# Nanobody design against a bacterial PIN domain nuclease

Target, a bacterial PIN domain nuclease: MRLLLDTHALLWALFTPVLLSTSMRHSVLDSANDIQVSIASLWEVAIKQSIGKLTLERPLQMEVVDSGFTFLDITPEHCAAYADLPLDKQHRDPFDRMLAVQARLEGCRLVSKDAKLDRYGVMRIW

Starting nanobody (both chains numbered sequentially): QVQLQESGGGLVQAGGSLRLSCAASGIEIRYFDAAWYRQTPGKQRERIAIITQPGKIDYVDSVKGRFTISRDDAKNTMYLQMNSLIPEDTAVYYCNLKFPGSGPEDQFWGRGTQVTVSS

Modelled complex:
């Protein structure tokens, strides 16, 4: 299966796998799955690093490659589809919204603990 | 799997010192915000000291200047040095690890250690 990690699931898979569900921990290690990491998550983490909210010993992109995960680019089609997402005052995180768009358009299952993402019509797993 | 084990609590006279330790297993503390909380009966737990994952340290006013939080990533252990203890410091002390930006449901707690300061 193609599995798109949300930003927290990515960081947990790389650094603290105990925070993943038991099911998702096994799925991330299963060689039958293609584990994908969005450029949106790299950007979100870079913002956190730039404002002093997170420090990593190595660049995140190197950790992703070393784990055998693959990158998912943000395309013009993803950006266009983002504009059509319903507004929701209770969910405004632009990175999570982009991840939902990408999961839907690319046919990925979205690995996320956040059930609020179900409102975007994604196939969310946890 | 993940365990936080406090030690170093006990009975101490006012003006005395204690050093609390919190040994972590099943995770590496260097990826977490690390904090000490305390709780007296009938009150909510209060965060009294924090060292964020990048290393920023903060204290509540009531302990500032008397308590020092630190961590040793190589030993996977965090500490609270408590000096000039007063009876008002009597509480159960808990260590806490929280992944940066996580919600309250994604944190780890120790079981707590009693600190009793006698006058």
């Amino acid at each position: 299966m193609r599995l798109l990690l949300d930003t927290h699931a990515l960081l947990w898979a790389l650094f603290t796998p105990v925070l993943l569900s038991t099911s998702m921990r096994h799925s991330v290690l299963d060689s039958a799955n293609d584990i994908q990491v969005s450029i949106a998550s790299l950007w979100e983490v870079a913002i956190k690093q730039s404002i002093g909210k997170l420090t990593l010993e190595r660049p995140l992109q190197m950790e992703v490659v070393d784990s055998g995960f693959t990158f998912l680019d943000i395309t013009p089609e993803h950006c266009a589809a983002y504009a059509d997402l319903p507004l929701d005052k209770q969910h405004r995180d632009p990175f999570d919204r982009m991840l939902a768009v990408q999961a839907r358009l690319e046919g990925c299952r979205l690995v996320s603990k956040d059930a609020k993402l179900d409102r975007y019509g994604v196939m969310r797993i946890w | 799997q993940v365990q936080l084990q406090e030690s170093g609590g006990g009975l101490v006279q006012a003006g005395g010192s204690l050093r609390l330790s919190c040994a972590a297993s099943g995770i590496e503390i260097r990826y977490f915000d690390a904090a000490w909380y305390r709780q007296t009966p009938g009150k909510q737990r209060e965060r009294i000291a924090i060292i964020t994952q990048p290393g920023k340290i903060d204290y509540v006013d009531s302990v500032k200047g008397r308590f020092t939080i630190s961590r040793d990533d190589a030993k996977n252990t965090m500490y609270l040095q408590m000096n000039s203890l007063i009876p008002e410091d009597t509480a159960v002390y808990y260590c806490n690890l929280k992944f940066p930006g996580s919600g309250p449901e994604d944190q780890f707690w120790g079981r707590g250690t009693q600190v009793t300061v006698s006058s």

All structures and binding outcomes here were estimated by computation, and none was measured.

## Round 1

Q53→Y, F99→M and D106→E in the nanobody gave a large predicted loss, so the starting design remained the template. In its CDR3, F99 had rested against target H8, L11, W12 and L19, and D106 had formed a salt bridge with target K113. In CDR2, Q53 had hydrogen-bonded to the target's T55 backbone. The variant had no reliable pose, though methionine may have filled the hydrophobic patch less well than a ring.

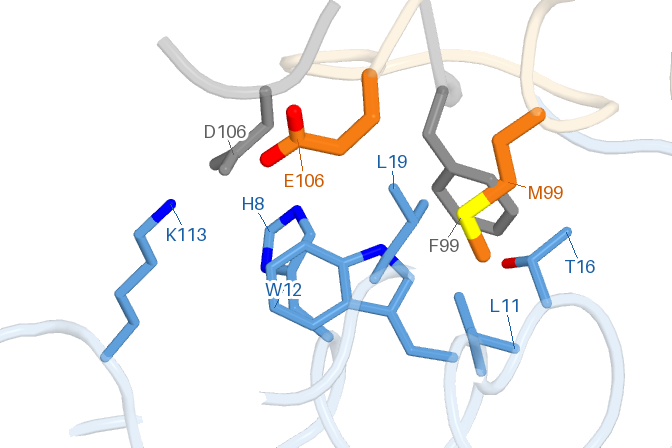
F99→M and D106→E near target H8, L11, W12, L19 and K113, with old side chains gray, new ones orange and target residues blue. Only one of the repeated predictions is pictured each time, with dashes for its possible hydrogen bonds; the text goes by what most predictions agree on, which may be fewer bonds.

## Round 2

With I27→V and P100→L, predicted affinity decreased, and neither was kept. CDR1 position 27 grazed target V18 either way. Leucine retained proline's contact with target L54 and also reached L11, but nanobody D106 stopped packing against target K113. Removing a rigid proline may have unsettled CDR3.

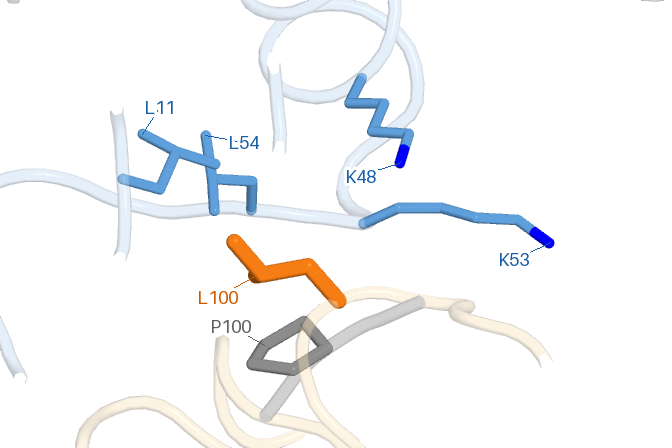
P100→L beside target L11, K48, K53 and L54.

## Round 3

G26→W and I27→V, both in CDR1, produced a predicted gain and entered the template. Valine now packed against target T16, whereas isoleucine had only brushed V18. Tryptophan, like the glycine before it, scarcely met target V18, so the contacts did not show what its large ring contributed.

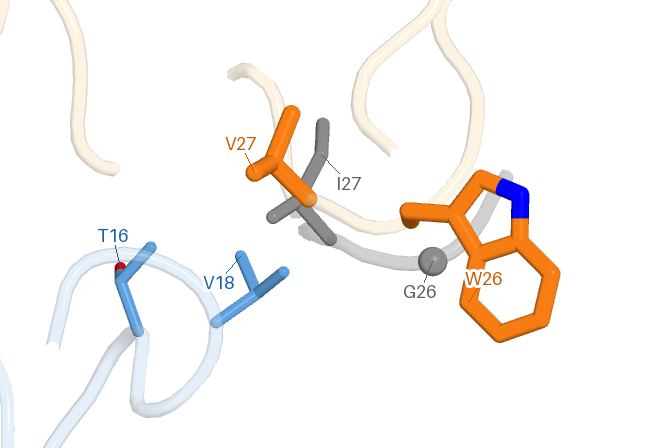
G26→W and I27→V near target T16 and V18.

## Round 4

R30→K, Y31→H and F108→P were computed to be strongly unfavorable and were dropped. R30 had paired with target E57, Y31 had lain against target F15, and CDR3's F108 had covered target L19. No dependable pose emerged. Lysine preserved the charge, but the other mutations shrank aromatic side chains, plausibly reducing hydrophobic contact.

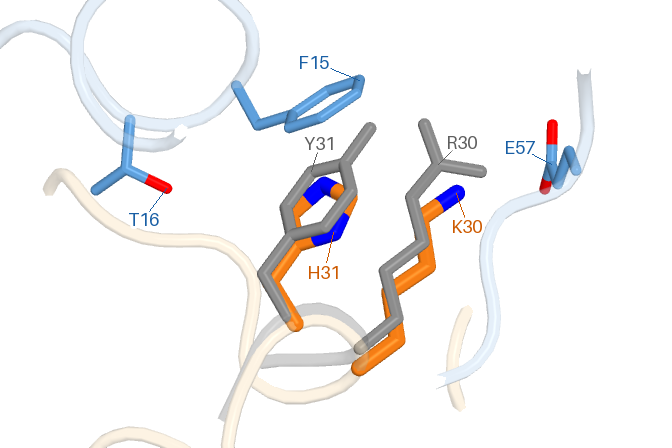
R30→K and Y31→H, overlaid on the template's pose, with target F15, T16 and E57.

## Round 5

Predicted affinity was lower after W26→G, F32→L and K98→L, leaving the template unchanged. CDR1's F32 had spanned target T16 and L19, while leucine only skimmed T16, suggesting that the ring's reach mattered. Position 26 remained marginal, and position 98 in CDR3 had no persistent target contact with either residue.

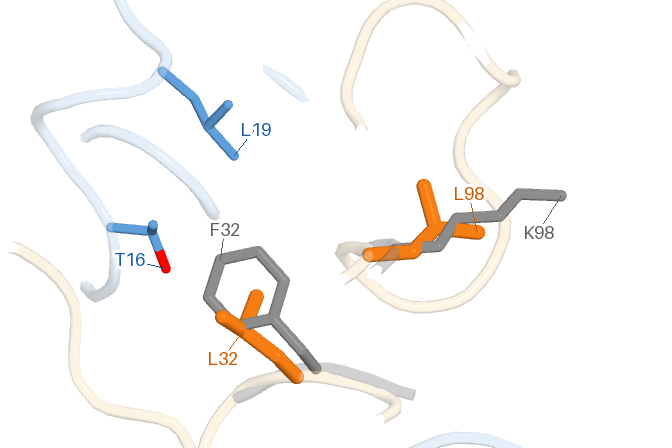
F32→L and K98→L, shown with target T16 and L19.

## Round 6

The CDR3 mutations G101→Q and E105→D were predicted to be beneficial, and both were carried forward. Glycine had hardly touched target H8. Glutamine made a backbone hydrogen bond to it and extended along target K48 and K53, which probably helped anchor the loop. D105 came just within reach of target K113, where glutamate had made no lasting contact.

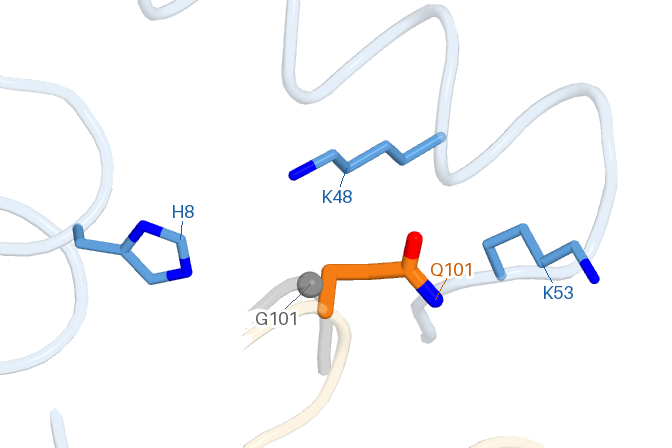
G101→Q beside target H8, K48 and K53.

## Round 7

F32→G with P54→S sharply decreased predicted affinity, and the template stood. F32 had covered target T16 and L19, and CDR2's P54 had nestled against the target loop at G52, K53 and L54. The variant could not be placed with confidence, perhaps because both mutations removed nonpolar surface and added flexibility.

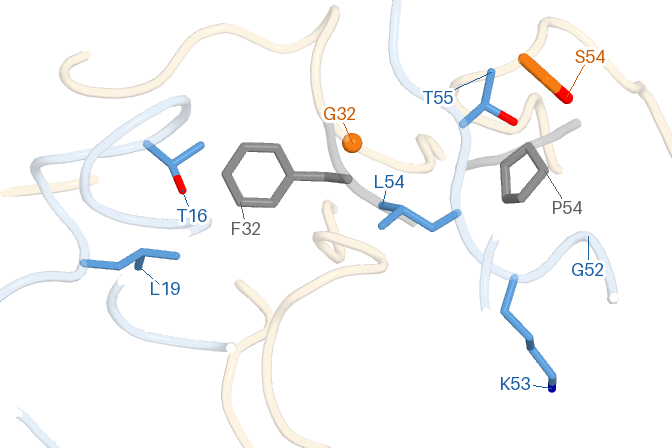
F32→G and P54→S with target T16, L19, G52, K53 and L54.

## Round 8

A large predicted loss followed V27→I and P54→V, so neither was adopted. Isoleucine packed against target V18, which valine only brushed in this template. V54 still met target G52 and L54 but exchanged K53 for T55. These modest shifts did not explain so large a loss, though proline may have been holding CDR2 in shape.

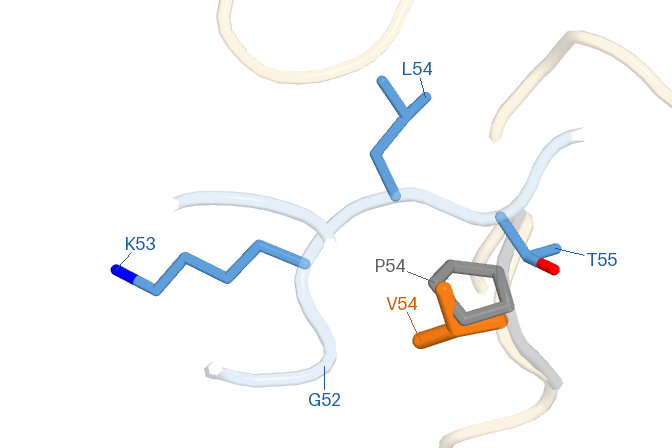
P54→V against target G52, K53, L54 and T55.

## Round 9

F32→L combined with P54→V was predicted to be strongly deleterious and was discarded. Each had already appeared in an unfavorable variant, and together they yielded no credible pose. The pair likely disturbed both CDR1's packing on target T16 and L19 and CDR2's fit against target G52 to L54.

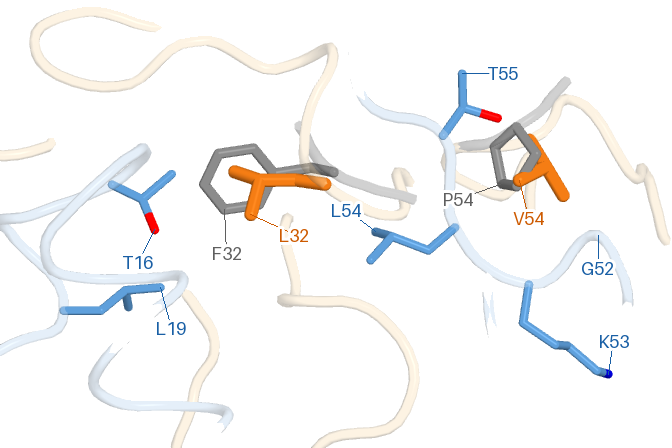
F32→L and P54→V near target T16, L19 and the G52 to T55 stretch.

## Round 10

For Q53→R, S102→H and D106→S, predicted affinity was far lower, and the template was retained. Q53 had bonded to the target's T55 backbone, S102 had grazed target H8, and D106 had contacted target W12 and K113. Serine could not preserve the salt bridge to K113, and arginine brought positive charge near target K53, but with the pose uncertain the cause stayed open.

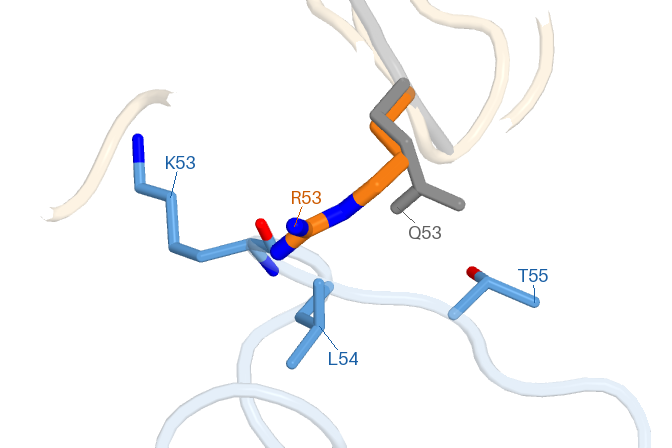
Q53→R, overlaid on the template's pose, beside target K53, L54 and T55.

## Round 11

Y31→T and P100→D caused a large predicted loss and were set aside. Y31 had packed against target F15 and T16, while P100 had lightly touched target H8, K53 and L54. No reliable complex was modelled. Threonine may have been too short to replace the ring, and aspartate may have been poorly suited to lie near a leucine.

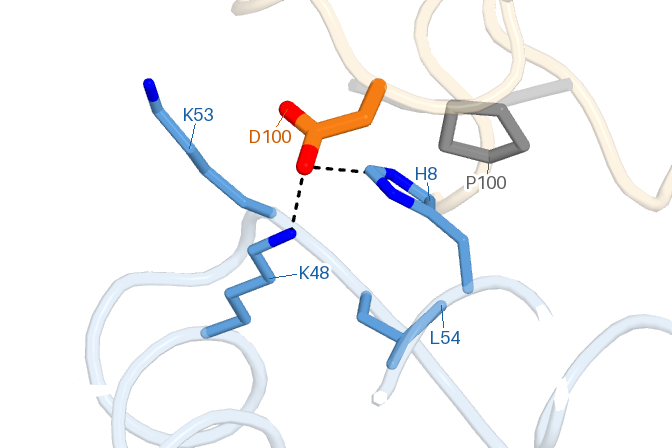
P100→D among target H8, K48, K53 and L54.

## Round 12

The pair R30→Y and P54→E was computed to be highly unfavorable and was not kept. Tyrosine could not reproduce R30's salt bridge to target E57, and glutamate replaced the compact ring that had fitted against target G52 to L54. Nearby target lysines evidently did not compensate, although the pose was too uncertain to interpret.

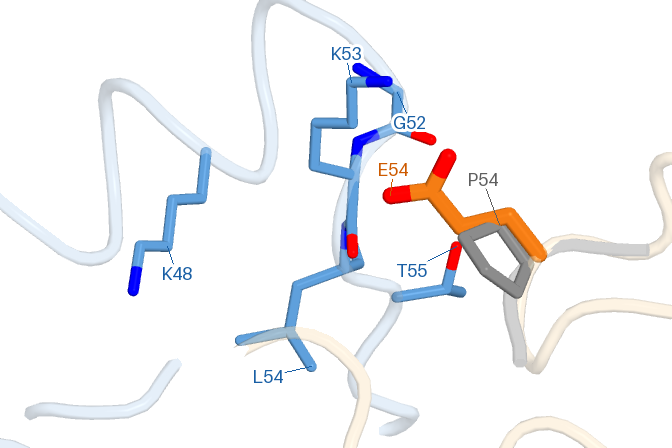
P54→E, overlaid on the template's pose, with target K48 and G52 to T55.

## Round 13

Y31→R, P54→M and F108→I lowered predicted affinity greatly, so the template stayed. The original rings had packed against target F15 and T16, G52 to L54, and L19, respectively. The variant lacked a trustworthy pose. Methionine and isoleucine are both nonpolar, hinting that hydrophobicity alone might not suffice, but the arginine could also have been responsible.

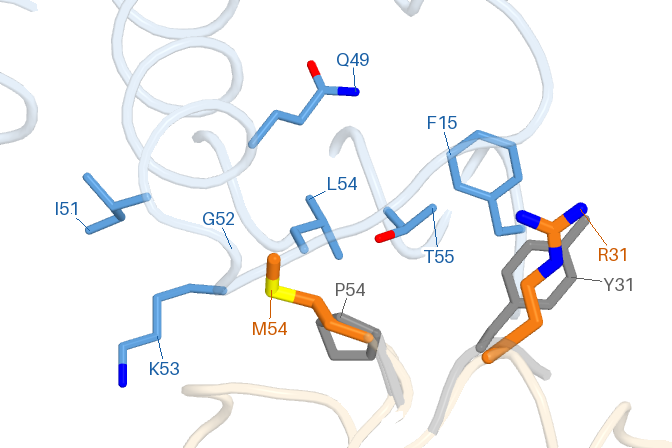
Y31→R and P54→M, overlaid on the template's pose, near target F15 and G52 to T55.

## Round 14

With K56→R, Q101→D and D106→T, predicted affinity increased, and all three joined the template. D101 kept the backbone hydrogen bond to target H8 and replaced glutamine's packing on target K48 and K53 with a salt bridge to K48. T106 gave up the bridge to target K113 but packed against W12 and L19, while nanobody D105 took over that bridge. CDR2's R56 just brushed target G52, where lysine had made no stable contact. The gain may have come from matching acids to the lysines and threonine's methyl group to the hydrophobic patch.

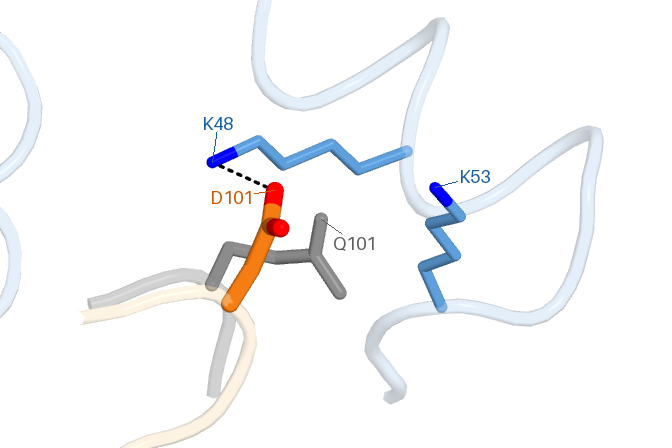
Q101→D beside target K48 and K53.

## Round 15

Y31→W and F32→L were predicted to be severely deleterious and were not retained. The original neighboring rings had together covered target F15, T16 and L19, and the variant had no well-defined pose. Tryptophan may have been too bulky, while leucine had already made poorer contact in round 5.

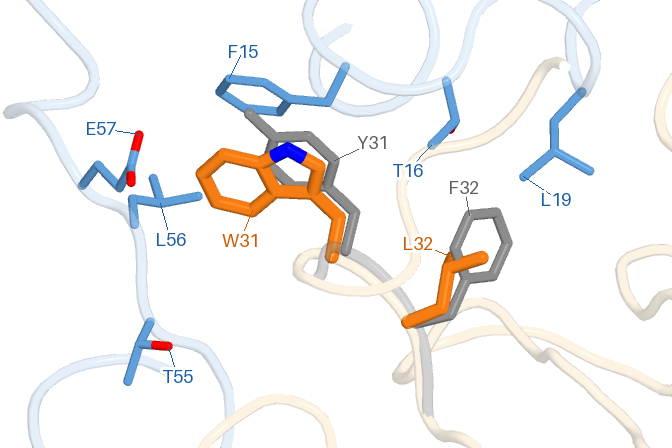
Y31→W and F32→L, overlaid on the template's pose, with target F15, T16 and L19.

## Round 16

R30→Q with F32→Y was predicted to be neutral, and the template was kept. Glutamine barely reached target E57, giving up the salt bridge. Tyrosine preserved the packing on target T16 and L19 and added a hydrogen bond to T16. Elsewhere, nanobody Y31 lost its packing on target T16, and D101 its backbone bond to target H8. The new bond may have offset these losses.

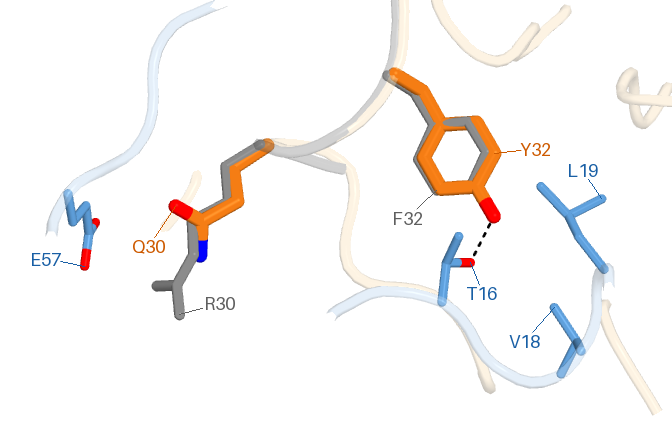
R30→Q and F32→Y near target T16, V18, L19 and E57.

## Round 17

Predicted affinity dropped steeply with Y31→F and T106→F, and both were dropped. Y31 had rested on target F15 and T16, and T106 on target W12 and L19. Position 31 lost only a hydroxyl while position 106 gained a bulky ring, so crowding in CDR3 was plausible. Without a reliable pose, the hydroxyl's role could not be excluded.

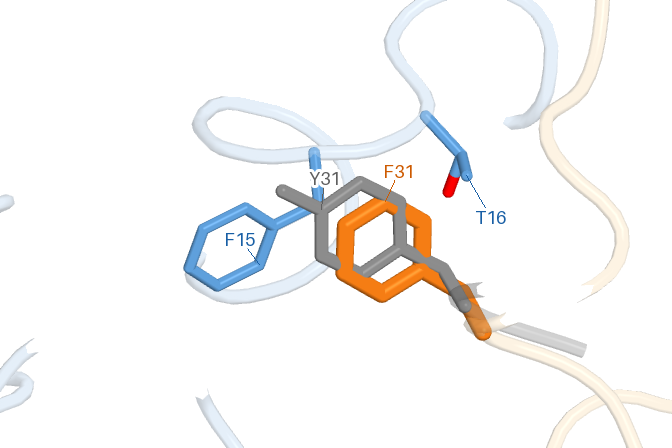
Y31→F beside target F15 and T16.

## Round 18

Y31→E, F99→N and P100→D gave a large predicted loss and were not adopted. Polar or charged groups replaced the rings facing target F15 and T16, the H8, L11, W12 and L19 patch, and the edge of L54. No convincing pose was found, consistent with the cost of burying such groups against largely nonpolar surface.

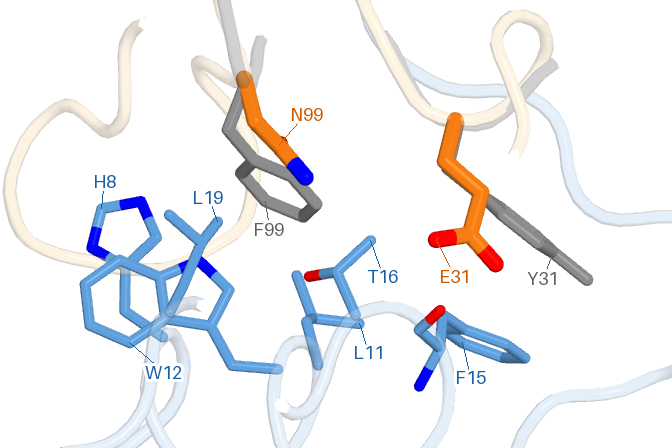
Y31→E and F99→N, overlaid on the template's pose, with target H8, L11, W12, F15, T16 and L19.

## What the predictions favor

The round 14 template was the best design, with a confidently modelled interface and far higher predicted affinity than the start. It carried G26→W, I27→V, K56→R, G101→D, E105→D and D106→T.

Final nanobody: QVQLQESGGGLVQAGGSLRLSCAASWVEIRYFDAAWYRQTPGKQRERIAIITQPGRIDYVDSVKGRFTISRDDAKNTMYLQMNSLIPEDTAVYYCNLKFPDSGPDTQFWGRGTQVTVSS

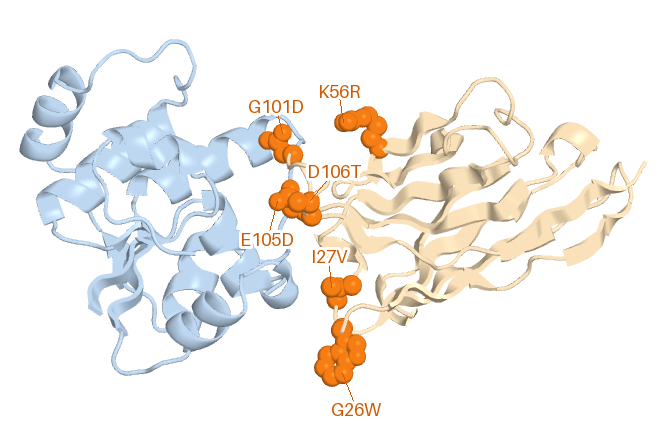
The final complex, with the target pale blue, the nanobody pale orange and side chains that differ from the start as orange spheres.

No mutation was tested alone, so individual preferences remain inferences. The predictions favored aromatic cover for the target's largely hydrophobic helical surface: nanobody F99 on H8, L11, W12 and L19, Y31 on F15 and T16, F32 or Y32 on T16 and L19, and F108 on L19. A small T106 suited target W12 and L19, with D105 alongside to pair with target K113. Nanobody W26 and V27 arrived with a predicted gain, but ended with little target contact.

Around that surface, the predictions favored nanobody D101 opposite target K48, P54 against the target's G52 to L54 loop, and Q53 hydrogen-bonding to target T55. Nanobody R30 complemented target E57, although glutamine was tolerated alongside Y32.

The changes to avoid were replacing nanobody Y31, P54 or F99, which always accompanied large predicted losses, and removing the aromatic ring at position 32. Every variant that altered Q53, P100 or F108, or put a bulky ring at 106, also had lower predicted affinity.